Q: The target is a DUF1844 domain-containing protein from Myxococcia, or possibly one domain of it: MKTEDKTNSNDSFPADEIPGINFSAFIFSLSHTANMQLEEAQNGGESGKAQLILAKQTIEILEMLKEKTQGNLERDEEKMLASLLFDLRMRFVEAKKKCI

The starting minibinder is: QEEVEELLRLLEEIAEKAQRFSQEFWERVIEEDFDEEEIEEDIEEFKEEMGDLVKKARKRFKKIENLPLTEEEIEELRYYEFFINFLERFLQ

Modelled complex:
């Protein structure tokens, strides 16, 4: 008796046919979230400190993704992730300085 | 061909230096006892070095703008120009 696992969306939908939904779009979305958190952090106060902590966490998530995906990214994806991390790390210091 | 290879080597150097700086910078900034004045000096030094390298890269981009390029070269140069744009915003 065979058991069949039929409906598997991964096999039916190549990733490159889903516009804006791929690894690059995902990390760009995370970087956008971090940028918004860093912008809010510049307002200061307890709310600003909370946003700075969240931004640090988001940057750490991106660093974890870079480590976990090492050797498995397309060249464009790897370079984009490196660029986003560079930008976010530099922006973090600016926000930290303004958040008291 | 040789101009393109030299440009790609320079761009790789720029990216490597920037990534190394940002990683070391990040490790220092998240520490509680780091001196803000010292970090500002390091940023300024980084800006001067990268500013010079970016200017060299822009001049070399201009030298190759009319050369025949492979599709691989075009994609790689397009990425590095994208990265240079990020870097230039920081260098201002």
């Amino acid at each position: 008796m065979k058991t069949e696992d039929k409906t598997n969306s991964n096999d039916s939908f190549p990733a490159d046919e889903i516009p804006g939904i791929n690894f690059s779009a995902f990390i760009f979305s995370l970087s956008h979230t971090a940028n918004m958190q860093l912008e809010e952090a510049q307002n200061g106060g307890e709310s600003g400190k909370a946003q700075l902590i969240l931004a640090k966490q988001t940057i750490e998530i991106l660093e974890m993704l870079k480590e976990k995906t090492q050797g498995n990214l397309e060249r464009d994806e790897e370079k984009m992730l490196a660029s986003l991390l560079f930008d976010l790390r530099m922006r973090f210091v600016e926000a930290k300085k303004k958040c008291i | 061909q040789e101009e393109v290879e030299e440009l790609l080597r320079l761009l790789e150097e720029i990216a490597e230096k920037a990534q190394r700086f940002s990683q070391e910078f990040w490790e220092r900034v998240i520490e509680e006892d780091f001196d803000e004045e010292e970090i500002e000096e390091d940023i300024e030094e980084f800006k001067e070095e990268m500013g010079d390298l970016v200017k060299k890269a822009r001049k070399r981009f201009k030298k190759i703008e009319n050369l025949p390029l492979t599709e691989e070269e075009i994609e790689e140069l397009r990425y590095y120009e994208f990265f240079i744009n990020f870097l230039e915003r920081f260098l201002q």

A: All structures and binding outcomes here are computed, and none has experimental support.

Q: Does A18E/F25Y/Y79I/F90A make the starting design, our reference, a better or a worse binder?

A: A far worse binder, by prediction, so the reference stays. In the starting binder, A18 rests against target F86, F25 against target M90 and V93, Y79 against target K79, and F90 against target M90. The variant has no reliable modelled placement. Putting a charge beside a hydrophobic surface and removing a ring from it could both be costly, but the four mutations cannot be judged separately.

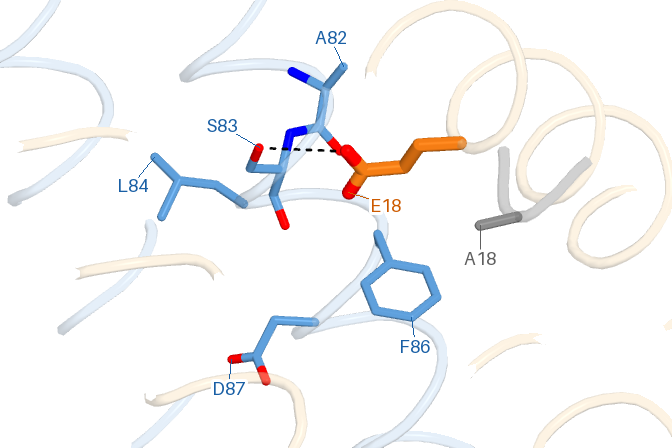
Binder A18E is shown near target S83, F86 and D87, with the old side chain gray, the new one orange and target residues blue. Only one of the repeated predictions is pictured each time, with dashes for its possible hydrogen bonds; some don't hold up in repeat predictions, and the text doesn't count them.

Q: Is the binder improved by W26L/E76D/F90H?

A: It appears so, with a large predicted gain, and this becomes the reference. On the first helix, W26 spanned target K56, I59, E63, R89 and F92; leucine keeps only K56 and F92. On the third helix, D76 retains the salt bridge to target R75 but loses the one to K79. H90 still meets target M90, and adds packing on F86 and D87 and a hydrogen bond to D87. Binder Q19 also gains hydrogen bonds to target R89 and the backbone of A82. Histidine plausibly suits a spot where hydrophobic and acidic residues meet, though the credit is shared.

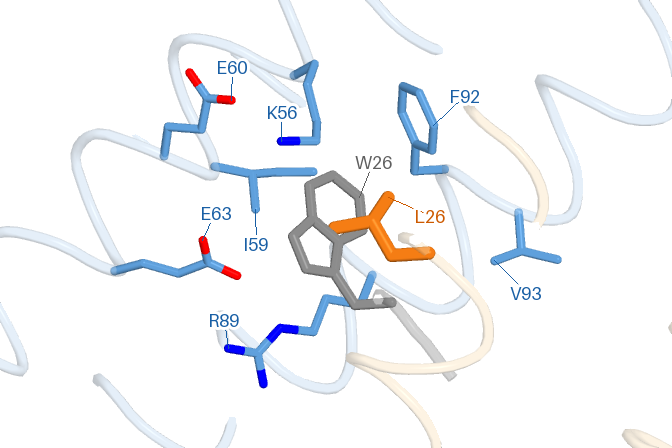
Binder W26L is shown among target K56, I59, E63, R89 and F92.

Q: Were the binder to carry L87F, how would it fare?

A: Far worse than the reference, the predictions say, so leucine stays. L87, on the third helix, packs against target F86, whereas the phenylalanine variant finds no convincing binding position. This mutation acts alone, suggesting that the space beside target F86 cannot take a bulky, rigid ring.

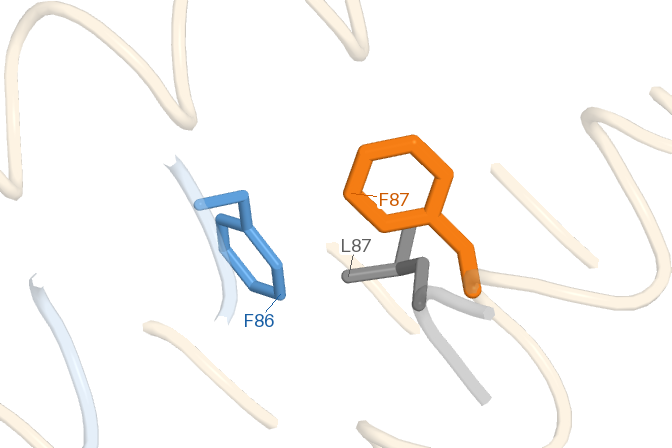
Binder L87F, laid onto the earlier design's pose, is shown beside target F86.

Q: How does Q23S compare with the reference in affinity?

A: It outperforms the reference in predicted affinity and replaces it. Glutamine and serine at this first-helix position both lie against target R89. Elsewhere, binder E40 no longer sits close to the like charge of target E94. That might help, but the local contacts do not explain the gain.

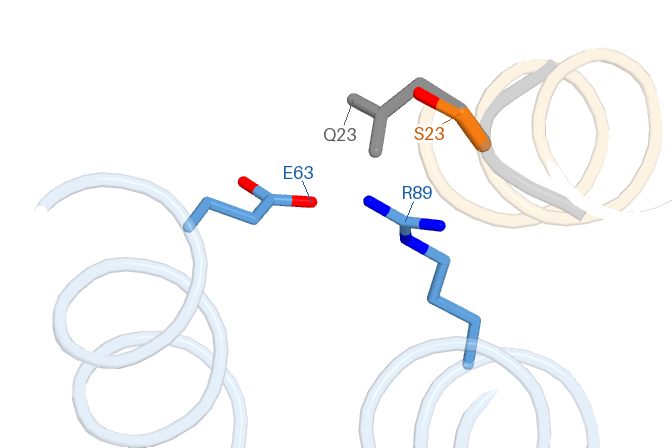
Binder Q23S is shown with target E63 and R89.

Q: Does E40N/F83M/F86L tend to improve or spoil binding?

A: It tends to improve predicted binding, and all three carry forward. On the second helix, N40 hydrogen-bonds to target K97, which E40 packed against. Binder F83 lay on target S83 and F86, while methionine only grazes S83. Binder L86 keeps its predecessor's contacts with target S83 and D87, and binder F46 now reaches target M90. Smaller side chains may let the helices settle more comfortably, although no mutation is isolated.

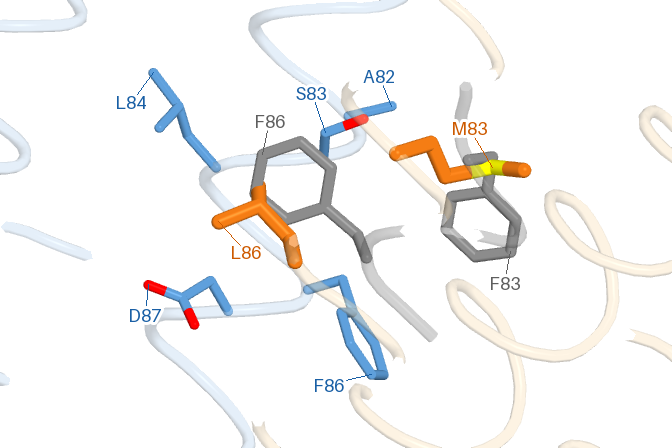
Binder F86L and F83M are shown with target S83, F86 and D87.

Q: Does P68K make a better or a worse binder?

A: Neither; predicted binding stays comparable, and proline is retained. The position lies in a binder loop, where neither side chain makes lasting contact with the target. Binder F46 loses its contact with target M90, at no evident cost.

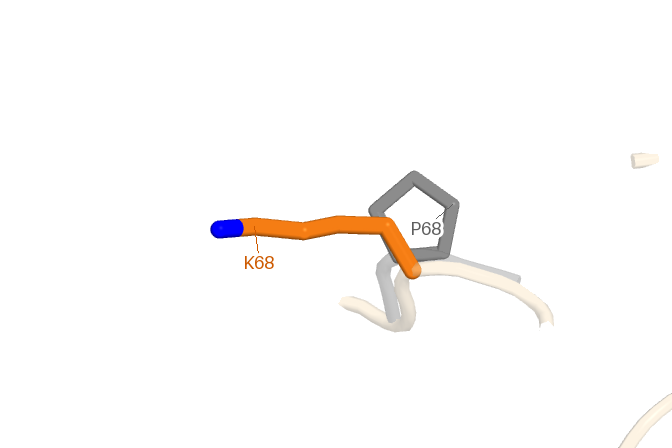
Binder P68K is shown with no target residue close enough to be drawn.

Q: Is the binder improved by S22L/F25Y/Y80N?

A: It appears not; predicted binding worsens sharply, so the reference stands. L22 meets the same target residues as serine: F86, R89 and M90. Binder residue 25 moves from target M90 to V93, and N80 gives up the tyrosine's packing on target K79. Binder A18 also leaves target F86, and Q19 leaves target A82. One reading is that extra bulk at 22 displaces the first helix, but the other mutations may contribute.

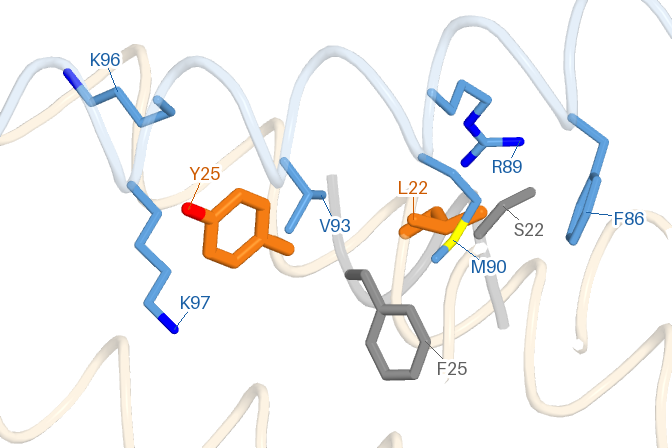
Binder S22L and F25Y are shown with target F86, R89, M90 and V93.

Q: Were the binder to carry R89Y, how would it fare?

A: Likely on par with the reference in the predictions, so it is not kept. Binder R89, near the end of the third helix, sits close to the equally positive target R91. Tyrosine packs against that arginine and hydrogen-bonds to it. The chemistry looks more favorable, yet brings no clear gain, perhaps because water already screens the repulsion.

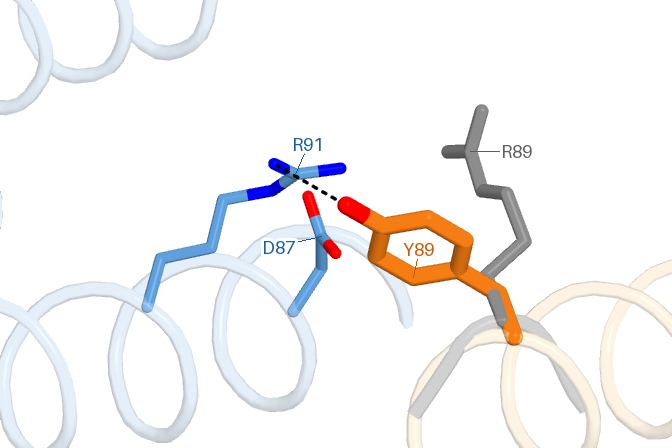
Binder R89Y is shown with target D87 and R91.

Q: How does S22P/S23W/L87H compare in affinity?

A: Its predicted affinity falls far short of the reference, and it is dropped. Binder S22 sat against target F86, R89 and M90, S23 brushed target R89, and L87 met target F86. No dependable complex emerges for the variant. Proline can disrupt a helix, tryptophan is far larger than serine, and histidine puts a ring where phenylalanine already fared poorly; any could be responsible.

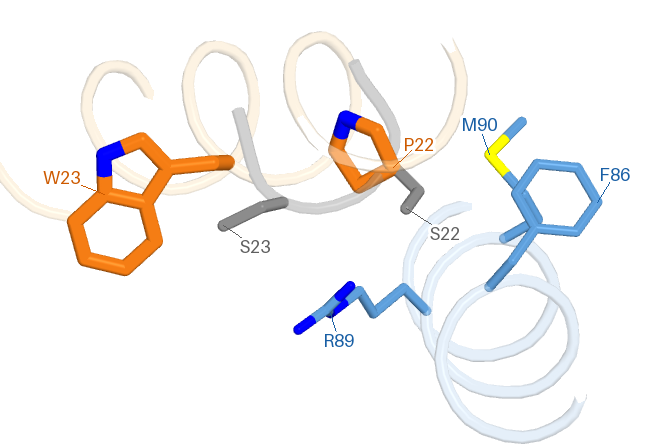
Binder S22P and S23W, laid onto the earlier design's pose, are shown with target F86, R89 and M90.

Q: Does Q19I/L26A/I30L/F34Y tend to improve or spoil binding?

A: It is predicted to spoil it badly, leaving the reference unchanged. I19 still touches target A82, but its side chain cannot make glutamine's hydrogen bonds to that backbone and to target R89. A26 keeps target R89 while losing K56 and F92. L30 preserves the packing on target K56 and F92. In the binder's loop, F34 lay along target K96 and K97, whereas tyrosine only skims K96. The combined loss of polar anchoring and packing probably explains the decline.

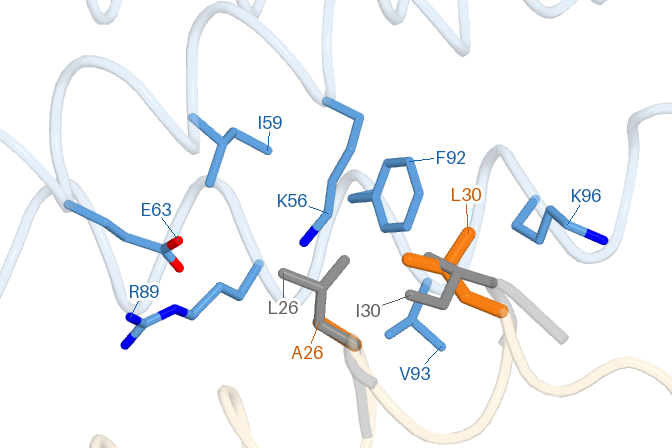
Binder L26A and I30L are shown with target K56, R89 and F92.

Q: Does I30G/E36H/E72R make a better or a worse binder?

A: Neither; it is computed to be comparable, and the reference remains. G30 loses the packing on target K56 and F92, while H36 leans on target K97, which glutamate hardly reached. R72 turns a salt bridge with target R75 into a meeting of like charges. Binder F25 also picks up target V93. Either the lost contacts matter little or the gains offset them.

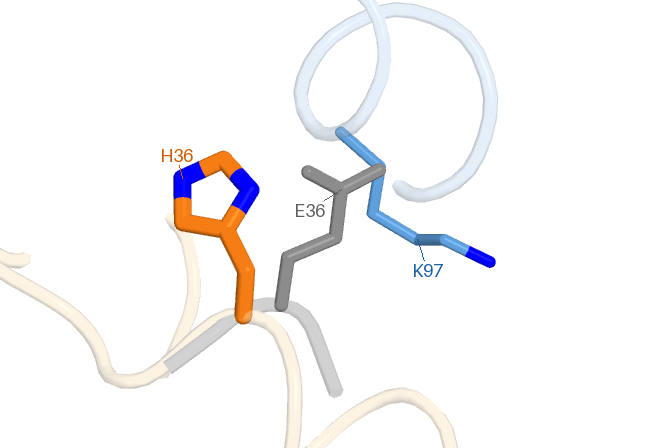
Binder E36H is shown beside target K97.

Q: Is the binder improved by L26N/Y80W/L86Q?

A: It appears not; predicted binding is much worse, and none is kept. Binder L26 packed on target K56, R89 and F92, Y80 on target K79, and L86 on target S83 and D87. The variant cannot be placed with confidence. Exchanging both leucines for polar amides may weaken the packing along both helices, though the larger ring at 80 could also interfere.

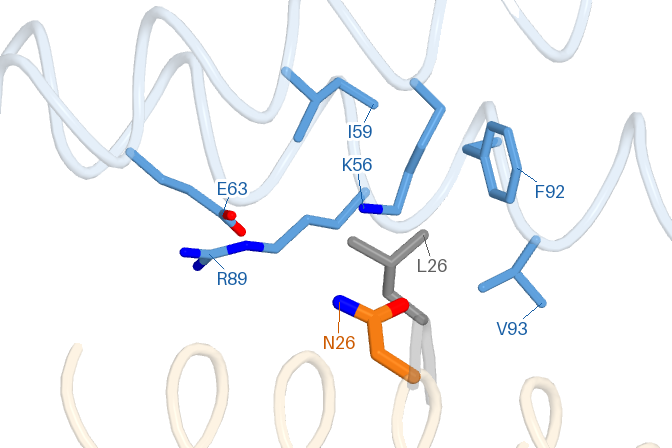
Binder L26N, laid onto the earlier design's pose, is shown with target K56, R89 and F92.

Q: Were the binder to carry V29F/Y80Q/R89Y/H90W, how would it fare?

A: Much worse than the reference by prediction, so it is set aside. F29 keeps target V93 and K96 but trades F92 for K97. Q80 still lies on target K79, and Y89 makes only glancing contact with target R91. W90 retains histidine's contacts, including the hydrogen bond to target D87, and extends to R91 and E94. Meanwhile, binder L26, F34 and F46 lose target K56, K97 and M90, respectively. Since R89Y alone was neutral, the larger rings at 29 and 90 are plausible suspects, perhaps pushing their neighbors away.

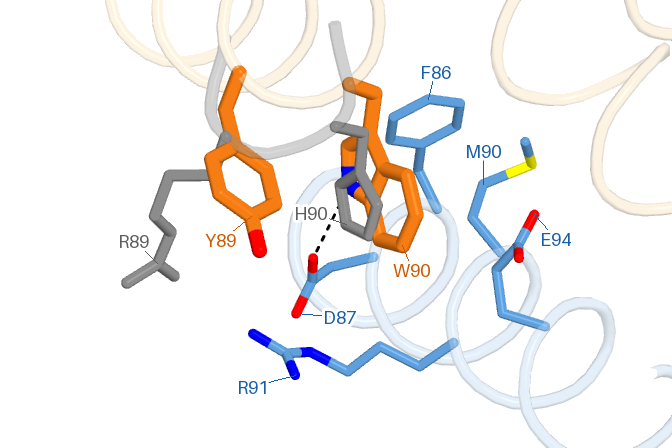
Binder H90W and R89Y are shown with target F86, D87, M90, R91 and E94.

Q: How does E36V/K63I/N85Y/L87V compare in affinity?

A: It outperforms the reference in the predictions and takes its place. E36 only brushed target K97, whereas valine finds a hydrophobic partner in target I100. V87 keeps the contact with target F86 using a smaller side chain. Binder positions 63 and 85 have no consistent target contact before or after. Binder E12 gains a salt bridge and Y80 a hydrogen bond, both to target K79, and Y79 reaches target R75, although E72 loses its salt bridge there. A closer fit is plausible, but no single mutation can claim it.

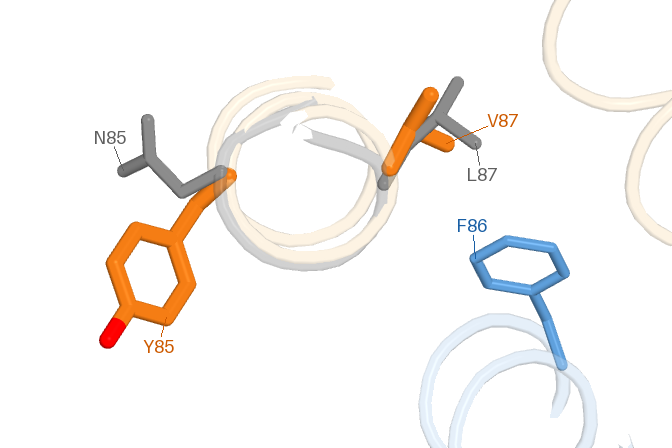
Binder L87V and N85Y are shown with target F86.

Q: Does S22L/F25L/L26Y/Y79F tend to improve or spoil binding?

A: It spoils predicted binding considerably, so the reference holds. L22 again keeps serine's partners, while L25 shifts from target M90 to V93. Y26 exchanges target K56 for I59, keeping R89 and F92, and F79 loses target R75 and D76, keeping K79. Binder Q19 leaves target A82, and E12 loses its salt bridge to target K79; a new one from E32 to target K96 does not make up the difference. The first helix seems displaced, as in the earlier step containing S22L, though both steps also changed F25.

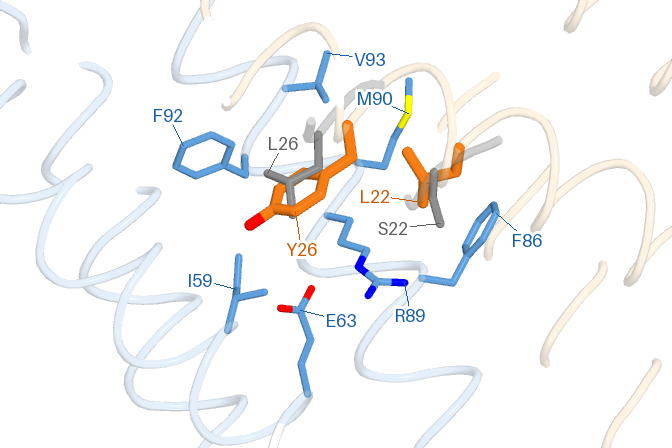
Binder L26Y and S22L are shown with target I59, F86, R89, M90 and F92.

Q: Does V29F/L86E/R89D make a better or a worse binder?

A: A far worse one in the predictions, and it is not adopted. Binder V29 fitted against target F92, V93 and K96, L86 against target S83, F86 and D87, and R89 lay near target R91. The variant has no trustworthy modelled arrangement. Aspartate could in principle pair with target R91, but both new acids would be near target D87 and may repel it, while phenylalanine may crowd position 29.

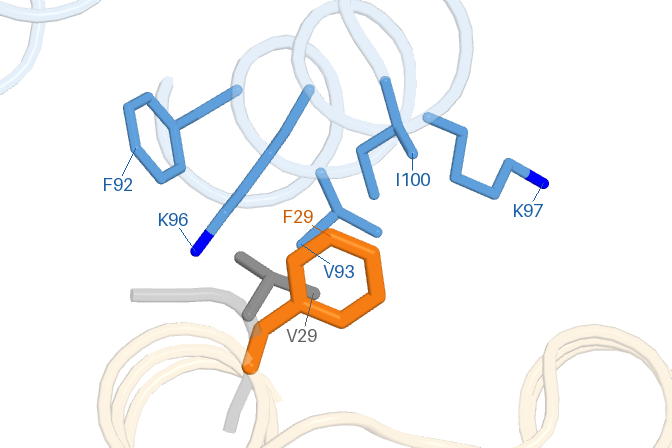
Binder V29F is shown with target F92, V93, K96 and K97.

Q: Which design is best overall?

A: The one carrying Q23S/W26L/E36V/E40N/K63I/E76D/F83M/N85Y/F86L/L87V/F90H. It is predicted to bind far better than the start, with a confidently modelled interface.

Its sequence is: QEEVEELLRLLEEIAEKAQRFSSEFLERVIEEDFDVEEINEDIEEFKEEMGDLVKKARKRFKIIENLPLTEEEIEDLRYYEFMIYLVERHLQ

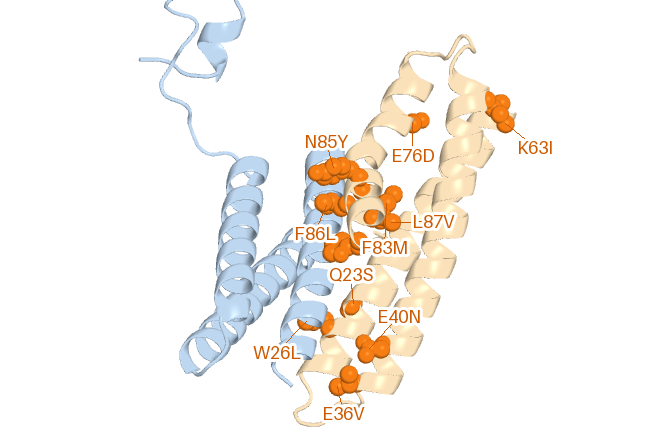
The whole final complex is shown with the target pale blue, the binder pale orange and side chains that differ from the start as orange spheres.

Q: What does this target want from a binder?

A: The predictions favor closely fitted packing along the target helix bearing F86, M90, F92 and V93. On the binder, that means small residues at 18, 22 and 23, phenylalanine at 25 and 46, and moderate aliphatic side chains at 26, 29, 86 and 87. Binder F34 and V36 cover target I100.

Around that patch, they favor polar partners: binder H90 for target D87, Q19 for target R89 and the A82 backbone, N40 for target K97, D76 for target R75, and E12 and Y80 for target K79. Binder positions 68 and 89 tolerate the single changes tried.

The clearest thing to avoid is phenylalanine at binder 87. Bulk or proline at 22, a ring at 29, polar residues at 26 or 86, and replacing F25 or Y80 are also disfavored, though only on evidence from combined mutations. Throughout, the predictions reward fit more than side-chain size or added contacts.